An arginine at the end of a helix marks one edge of this binding site, pairing with an aspartate from the antibody's light chain. It belongs to the target, a HicB-like antitoxin domain-containing protein from Hyphomicrobiales. The heavy chain covers the neighboring strands and loops, where hydrophobic side chains sit among acidic ones.

The target sequence is: MEYTYQAKLESDPDGGFIVTFPDVPEAITAGENRAEALENAVEALGLALRSYPMRGLPLPMPQQYKDLVEVTVDAWNALKLAVVEAFNEANITKTELAHRLGKKETEARRILDPNYPTKLQTLEQALSVLGKQVVITIKDAA

The starting antibody Fv is: VH: QITLKESGPTLVKPTQTLTLTCTVSGFSLASFFIHWIRQPPGKALEWLGVIISAIRKLYNAAFMSRLTITKDNSKNQVVLTMNNMDPVDTATYYCARAYSLGRPPDYWGQGTLVTVSS VL: DIQMTQSPSSLSASVGDRVTITCKASQDIGLFLAWYQQKPGKAPKLLIYDGTSRFTGVPDRFSGSGYGTDFTFTISSLQPEDIATYFCQQSDGGKPTFGQGTKLEIK

The two are predicted to dock like this:
């Protein structure tokens, strides 16, 4: 699972940049320069992607485009989205997830809430009991 | 300190063009979206449009034919132009900033009351 | 257009009371709901965004819940300075629409 989507950067004649995502139309942001615009795009992408599981929708399928920039969500959003996807794939109840974690059902609901700021360690534990192993890859920035 | 301030005429005659200026400080216009929103007396807020960049804007379809939003990042100004004003357009007009399209406006100007009457 | 329906339109409560205001969207808006406080003659102040997240500097007594079409705003212990009109706003699809507001008064 890798939460990377291609972004279109457009320079603004009045200065600055606007960032859009062909596959995630809800994610639109801007910045004074290329670096700031791409930083803002990471946050905008994470927000937009979290709205899909809230609606019971699958994440948009990332496609390949010519001459666009890749943007990956931050680590917290990637793990949160992975937990929600893994939970949906497991086809178990929230009560069963809570049982596997040794936690109350209310805590399982928080973990599965895309908007709740669950700690990274807890997200990793949730992935583990859902049969997923986290592998971290560090790449050079573009 | 983040501030937005609306300025322009407070009285406009029917059929005239309204021009309002939003002057901002404490943040870069290149990094934020600016919305225009109005509130008729005693009624709900009504979104007019948003400027994302010099070339990218979204307008409420109900006002699209008579509404123009422009900005100048170097002057920290966003300008609303609304043609063919009518008494039903009497409202307090606000500008407000947003971080991205999916985020609500976080800081608003104090608003300016525009009265449209003979 | 997405219609936002608030209940109640007005509310009278005592200091220390728990106050609840609801907002219903005409279609699923996911988590894209905000709550604002507006005092007479003043600009709206953002309290809650993304349905449940408190904006910077907003006291803990203000909270939001819900997603999809049914949203709730709660003041856990009403304070005298909380006299205002409260309204919801959605921004799904990039065209914000607003609830008509709930006028909150202190008994």
């Amino acid at each position: 699972m890798e939460y990377t989507y291609q972004a279109k950067l457009e320079s603004d004649p009045d200065g600055g940049f606007i960032v859009t995502f062909p596959d995630v139309p809800e994610a639109i942001t801007a910045g004074e320069n290329r670096a700031e615009a791409l930083e803002n795009a990471v946050e905008a992408l994470g927000l937009a992607l979290r709205s899909y599981p809230m609606r019971g929708l699958p994440l948009p399928m990332p496609q390949q485009y010519k001459d666009l920039v890749e943007v990956t969500v931050d680590a917290w959003n990637a793990l949160k989205l992975a937990v929600v996807e893994a939970f949906n794939e497991a086809n178990i109840t929230k009560t069963e997830l809570a049982h596997r974690l040794g936690k109350k059902e209310t805590e399982a609901r928080r973990i599965l809430d895309p908007n709740y700021p669950t700690k990274l360690q807890t997200l990793e534990q949730a992935l583990s009991v859902l049969g997923k192993q986290v592998v971290i890859t560090i790449k050079d920035a573009a | 300190q983040i501030t937005l301030k609306e300025s322009g005429p407070t009285l406009v005659k029917p059929t005239q063009t309204l021009t309002l200026t939003c002057t901002v400080s404490g943040f870069s216009l290149a990094s934020f979206f600016i919305h225009w929103i109005r509130q008729p007396p005693g009624k709900a807020l009504e979104w007019l449009g948003v400027i994302i960049s010099a070339i990218r804007k979204l307008y409420n379809a109900a006002f699209m034919s008579r509404l123009t939003i422009t900005k100048d990042n170097s002057k920290n100004q966003v300008v609303l132009t609304m043609n063919n004003m009518d008494p039903v357009d009497t409202a307090t007009y606000y500008c407000a900033r947003a971080y991205s399209l999916g985020r609500p406006p976080d800081y608003w100007g104090q608003g300016t009351l525009v009265t449209v009457s003979s | 257009d997405i219609q936002m329906t608030q209940s109640p339109s007005s509310l009278s409560a005592s200091v220390g009371d728990r106050v609840t205001i609801t907002c219903k969207a005409s279609q699923d808006i996911g988590l894209f709901l905000a709550w604002y406080q507006q005092k007479p003659g003043k600009a709206p102040k953002l309290l809650i965004y993304d349905g449940t997240s408190r904006f910077t500097g907003v006291p803990d007594r203000f909270s939001g819940s819900g997603y999809g079409t049914d949203f709730t705003f709660t003041i856990s212990s009403l304070q005298p300075e909380d006299i205002a009109t409260y309204f919801c706003q959605q921004s799904d699809g990039g065209k914000p629409t607003f609830g008509q507001g709930t006028k909150l008064e202190i008994k």

Each candidate makes one mutation in the parent, the best design so far. All structures and changes in binding come from computation, not from experiment. Numbering is sequential along each chain, and antibody residues are marked VH or VL.

## Candidate 1: VL D50N

VL D50N leaves predicted affinity about the same. In CDR-L2, both aspartate and asparagine make a backbone hydrogen bond to target Asn115, and the asparagine also rests against target Leu47. A bond made through the backbone can survive a change of side chain, which may be why removing the charge matters little. The parent keeps its aspartate.

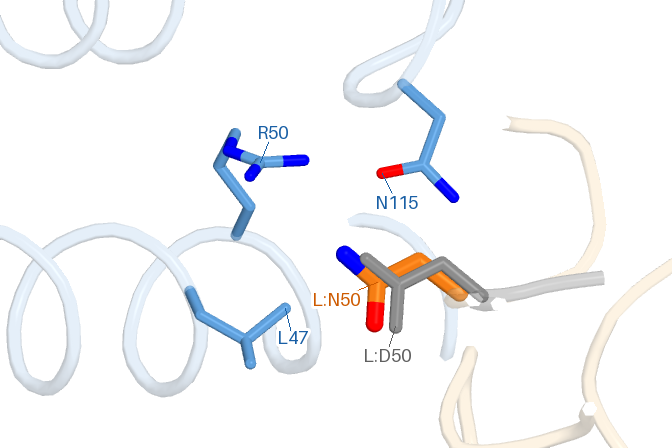
VL D50N is shown with the old side chain in gray, the new one in orange, and target Leu47, Arg50 and Asn115 in blue. Only one of the repeated predictions is pictured each time, with dashes for its possible hydrogen bonds; a bond that most other predictions lack is treated as absent in the text.

## Candidate 2: VH I52L

Predicted affinity is higher with VH I52L. The isoleucine in CDR-H2 touches target Ile18 and Ile28, while leucine keeps only Ile18. The gains appear elsewhere: VH Phe33 reaches target Ala30, VH Ser100 meets target Thr29, and VL Tyr67 hydrogen-bonds to the backbone of target Met54. Moving the side chain's branch farther from the backbone may help its neighbors settle. This candidate becomes the parent.

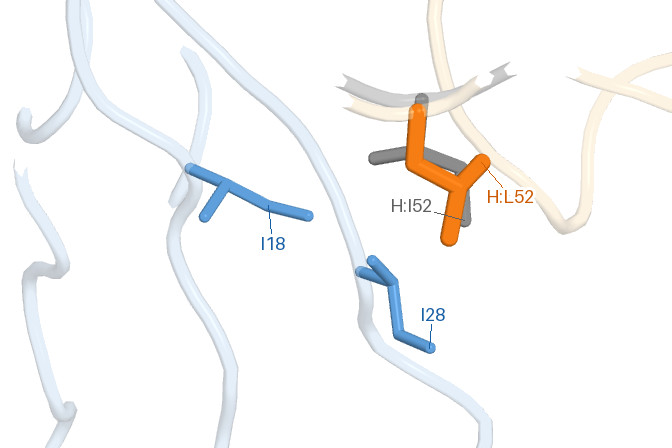
VH I52L appears beside target Ile18 and Ile28.

## Candidate 3: VH S53Y

VH S53Y is computed to be strongly unfavorable. The small CDR-H2 serine sits against target Asp12. With tyrosine, the complex cannot be modelled reliably, so there are no new contacts to interpret. A plausible explanation is that an aromatic ring does not fit so close to the target's surface. Serine stays.

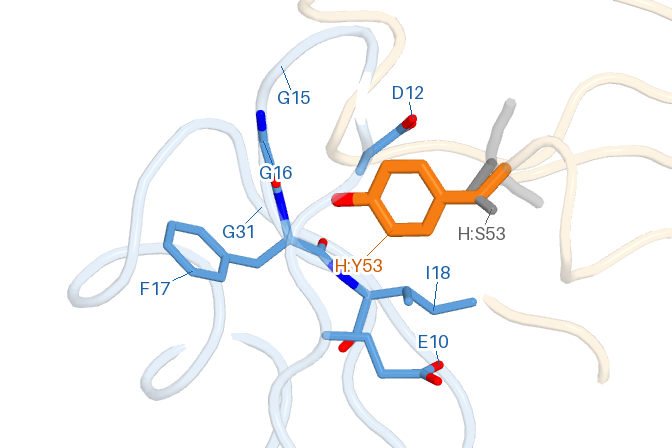
VH S53Y is laid onto the parent's pose, with target Glu10, Asp12, Gly15, Gly16, Phe17, Ile18 and Gly31.

## Candidate 4: VH G102L

VH G102L is superior to the parent by the score. Glycine at this CDR-H3 position only grazes target Leu47, whereas leucine lies against target Glu26 and Ala48. The added side chain probably covers surface that glycine leaves open, enough to outweigh losing the hydrogen bond from VL Tyr67 to target Met54. The mutation is carried forward.

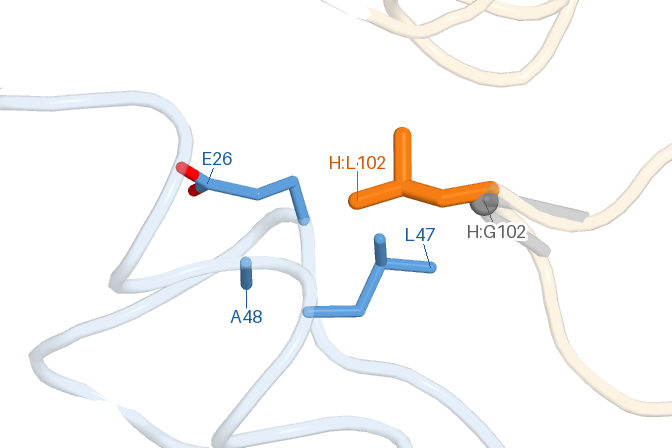
Target Glu26, Leu47 and Ala48 are drawn around VH G102L.

## Candidate 5: VH Y99K

With VH Y99K, predicted affinity is higher. The CDR-H3 tyrosine packs against and hydrogen-bonds to target Asn40 and Glu43. Lysine gives up those contacts, keeping only the backbone hydrogen bond to target Thr29, while VL Asp28 gains a contact with target Arg55. These contacts do not readily explain the improvement, though a positive charge may suit the acidic surroundings. Lysine joins the parent.

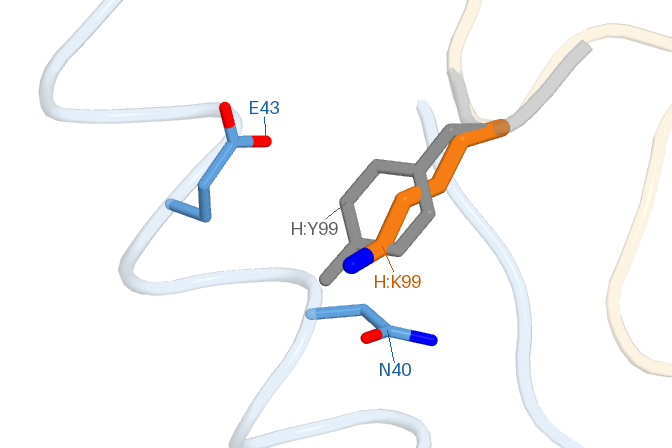
VH Y99K is shown with target Asn40 and Glu43.

## Candidate 6: VH S28V

VH S28V is computed to be neutral. The CDR-H1 serine both touches and hydrogen-bonds to target Glu32. Valine keeps the touch but has no hydroxyl for the bond, and VH Ala30 loses its packing against the same glutamate. The hydrogen bond may be worth little because water can replace it. The parent is unchanged.

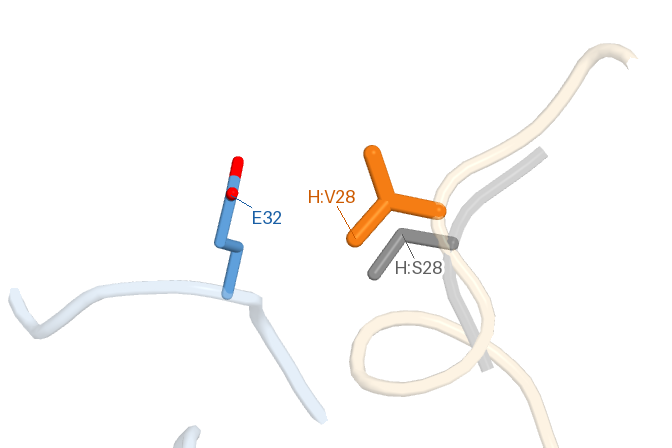
VH S28V appears next to target Glu32.

## Candidate 7: VH R56Y

Predicted affinity is lower for VH R56Y. The CDR-H2 arginine forms a salt bridge with target Glu10 and lies on target Ile18, although it also sits near the like charge of target Lys8. Tyrosine trades all this for contact with target Ile28.

The neighbors shift too: VH Leu52 and VH Ile55 gain packing, but VH Phe33 loses target Thr29 and Ala30, and VH Ala54 loses its backbone bond to target Asp12. The new packing apparently cannot repay these losses and the broken salt bridge, so arginine stays.

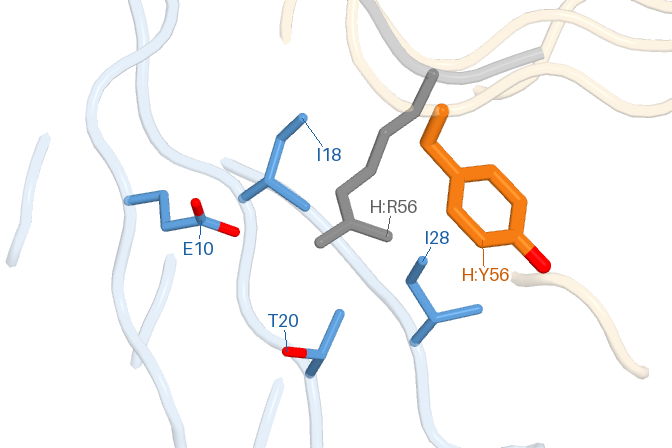
VH R56Y is drawn with target Glu10, Ile18, Thr20 and Ile28.

## Candidate 8: VH L52V

VH L52V is inferior by the score. Valine still touches target Ile18, as leucine does, but VH Arg56 loses its contact with that residue. Valine and isoleucine both branch at the beta carbon, and both fare worse than leucine, suggesting that shape matters here beyond simple hydrophobicity. The parent retains leucine.

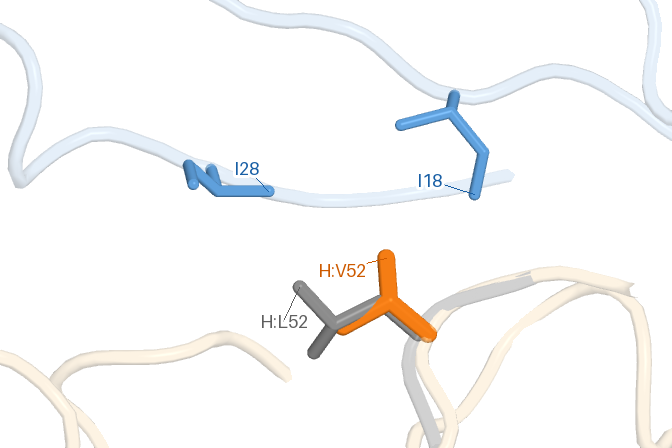
Target Ile18 and Ile28 are shown beside VH L52V.

## Candidate 9: VH S31R

VH S31R makes no clear difference to predicted affinity. The CDR-H1 serine hydrogen-bonds to target Glu36 and to the backbone of target Glu32. Arginine drops both bonds and leans on target Asn40 instead. That contact, perhaps helped by a positive charge near an acidic surface, may balance the loss. The mutation is not kept.

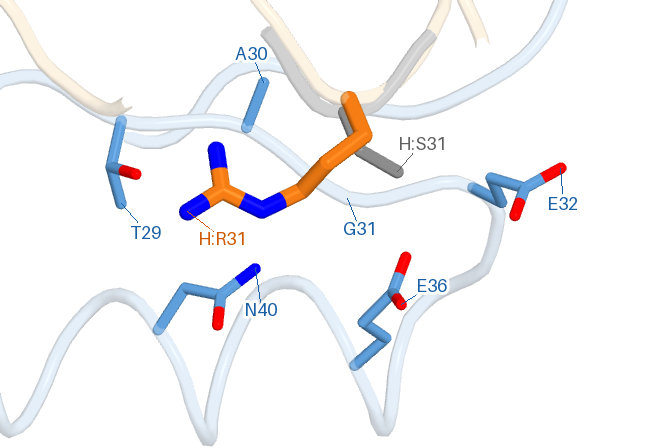
VH S31R appears with target Thr29, Ala30, Gly31, Glu32, Glu36 and Asn40.

## Candidate 10: VL I29D

By the score, VL I29D is level with the parent. The CDR-L1 isoleucine makes a backbone hydrogen bond to target Arg55, while aspartate touches that arginine without forming a salt bridge. Next door, VL Asp28 loses its own salt bridge to it.

Gains elsewhere, including a backbone bond between VH Ala30 and target Gly31, may compensate. Placing another acid near an arginine does not guarantee another ion pair, and isoleucine remains.

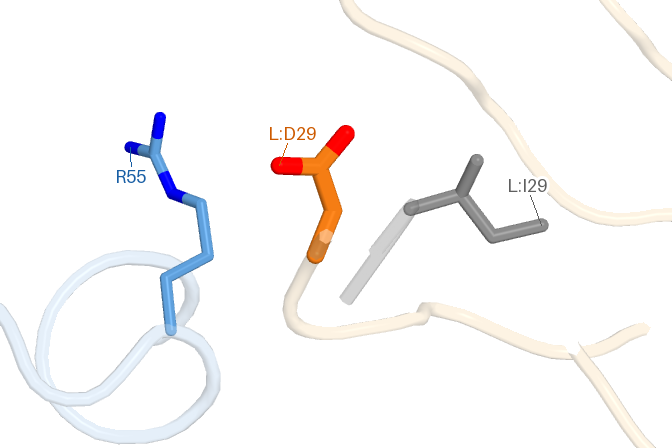
VL I29D is shown beside target Arg55.

## Candidate 11: VH A54V

Predicted affinity holds steady with VH A54V. Either residue makes the backbone hydrogen bond from CDR-H2 to target Asp12, and valine adds packing against target Asp12 and Asp14. Charged aspartates are poor partners for extra methyl groups, which may explain why more contact brings no benefit. The parent keeps alanine.

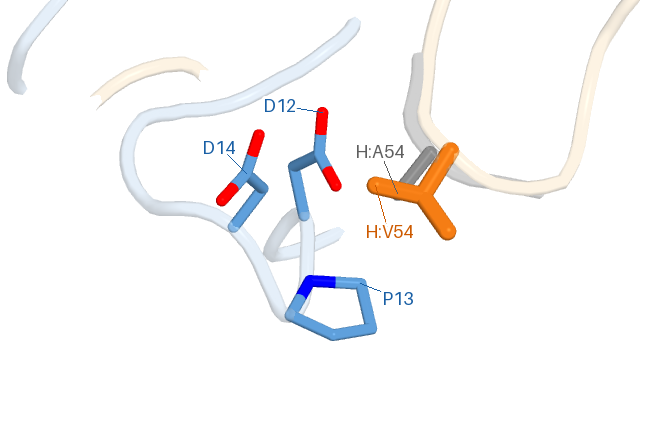
VH A54V is drawn with target Asp12, Pro13 and Asp14.

## Candidate 12: VL G30A

VL G30A is computed to be favorable. The CDR-L1 glycine hardly reaches target Arg55, but alanine fits against both target Ser51 and Arg55. Neighboring VL Leu31 also picks up target Ser51, although VL Ile29 loses its backbone bond to the arginine. The methyl group seems to fill a small gap along the target helix. This candidate is the new parent.

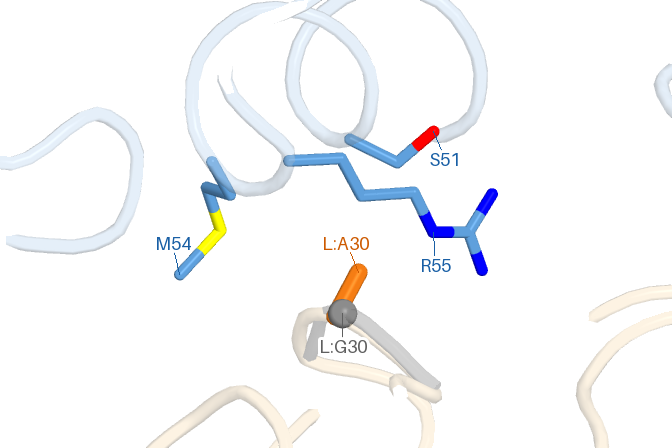
Target Ser51, Met54 and Arg55 are shown around VL G30A.

## Candidate 13: VH L52F

VH L52F leaves predicted affinity essentially unchanged. In this parent, leucine only brushes target Ile18, and phenylalanine does likewise, while VH Arg56 gains packing against target Glu10. Neither residue branches at the beta carbon, consistent with the idea that this position tolerates bulk better than branching close to the backbone. Leucine is retained.

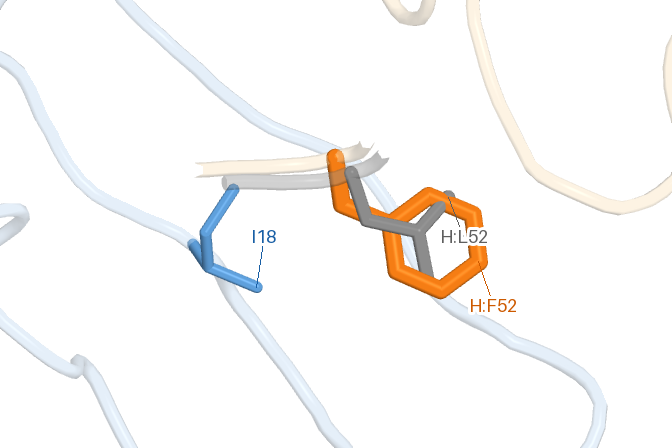
VH L52F appears next to target Ile18.

## Candidate 14: VH F33Y

VH F33Y is computed to be unfavorable. The CDR-H1 phenylalanine lies across target Ile28, Thr29 and Ala30, whereas tyrosine just skims Ile28. VH Ala54 also loses its backbone bond to target Asp12, and framework residue VH Lys71 loses its salt bridges to target Asp12 and Asp14.

Despite some new packing elsewhere, the likely problem is that the added hydroxyl fits poorly against this strand, displacing the ring and disturbing the surrounding interface. Phenylalanine stays.

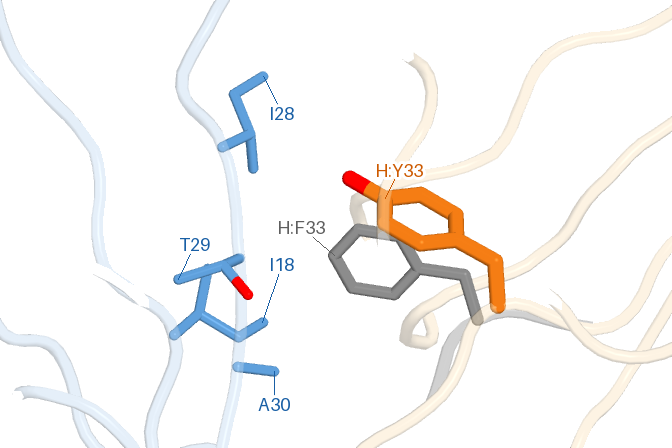
VH F33Y is shown with target Ile18, Ile28, Thr29 and Ala30.

## Candidate 15: VH A30S

VH A30S roughly ties with the parent by the score. The CDR-H1 alanine makes only glancing contact with target Gly15 to Phe17 and Ala30 to Glu32. Serine hydrogen-bonds to the backbone of target Gly15, pairs its own backbone with target Gly31, and touches target Glu32. The cost of stripping water from its hydroxyl may cancel those gains. Alanine remains.

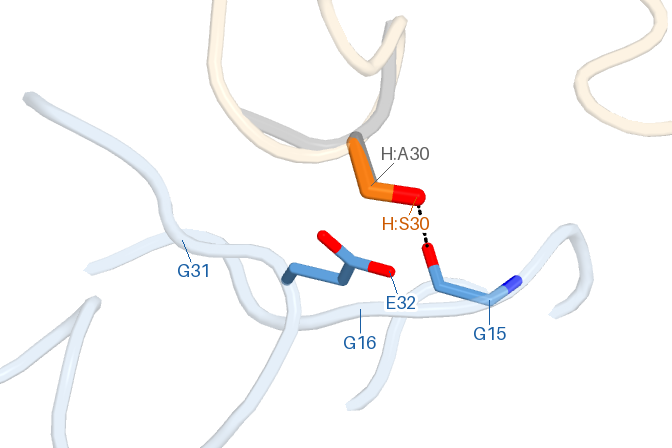
VH A30S is drawn with target Gly15, Gly16, Gly31 and Glu32.

## What the target wants

The best design is candidate 12, which combines VH I52L, VH G102L, VH Y99K and VL G30A. Its predicted affinity is far higher than the starting design's, and its interface is modelled with confidence.

Its sequence is: VH: QITLKESGPTLVKPTQTLTLTCTVSGFSLASFFIHWIRQPPGKALEWLGVILSAIRKLYNAAFMSRLTITKDNSKNQVVLTMNNMDPVDTATYYCARAKSLLRPPDYWGQGTLVTVSS VL: DIQMTQSPSSLSASVGDRVTITCKASQDIALFLAWYQQKPGKAPKLLIYDGTSRFTGVPDRFSGSGYGTDFTFTISSLQPEDIATYFCQQSDGGKPTFGQGTKLEIK

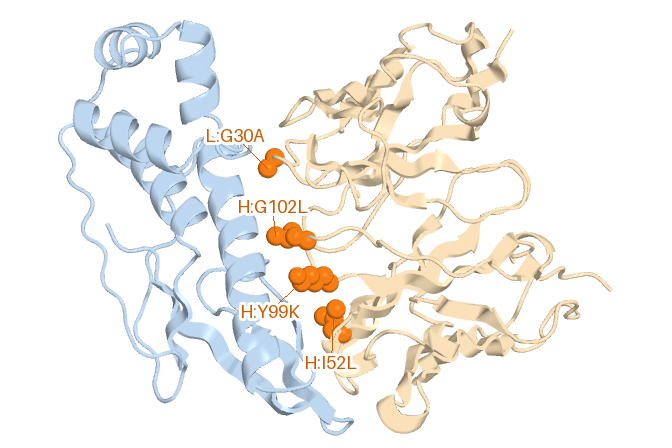
The whole final complex shows the target in pale blue, the antibody in pale orange, and side chains that differ from the start as orange spheres.

Along the target's strands, the predictions favor a close fit. VH Lys99 and VH Leu101 make backbone hydrogen bonds to target Thr29 and Ile28, respectively, and VH Phe33 covers that stretch with a nonpolar ring. At VH position 52, leucine or phenylalanine does best among the residues tried.

Around the target's acidic side chains, they favor well-placed positive charges. In the final model, VH Arg56 pairs with target Glu10, VH Lys71 with target Asp12 and Asp14, and both VH Lys99 and VH Arg103 with target Glu43.

Along the helix, they favor nonpolar side chains over glycine at VH Leu102 and VL Ala30. VL Leu31 and VL Phe32 cover target Leu47 and Ser51, while VL Asp28 and VL Asp92 supply the negative charge for target Arg55.

The predictions argue against beta-branched residues at VH position 52, and against tyrosine at VH positions 33, 56 and especially 53, where the small serine is much preferred. An extra contact or hydrogen bond is often neutral, so they favor choosing each side chain for its fit with both the target and its own neighbors.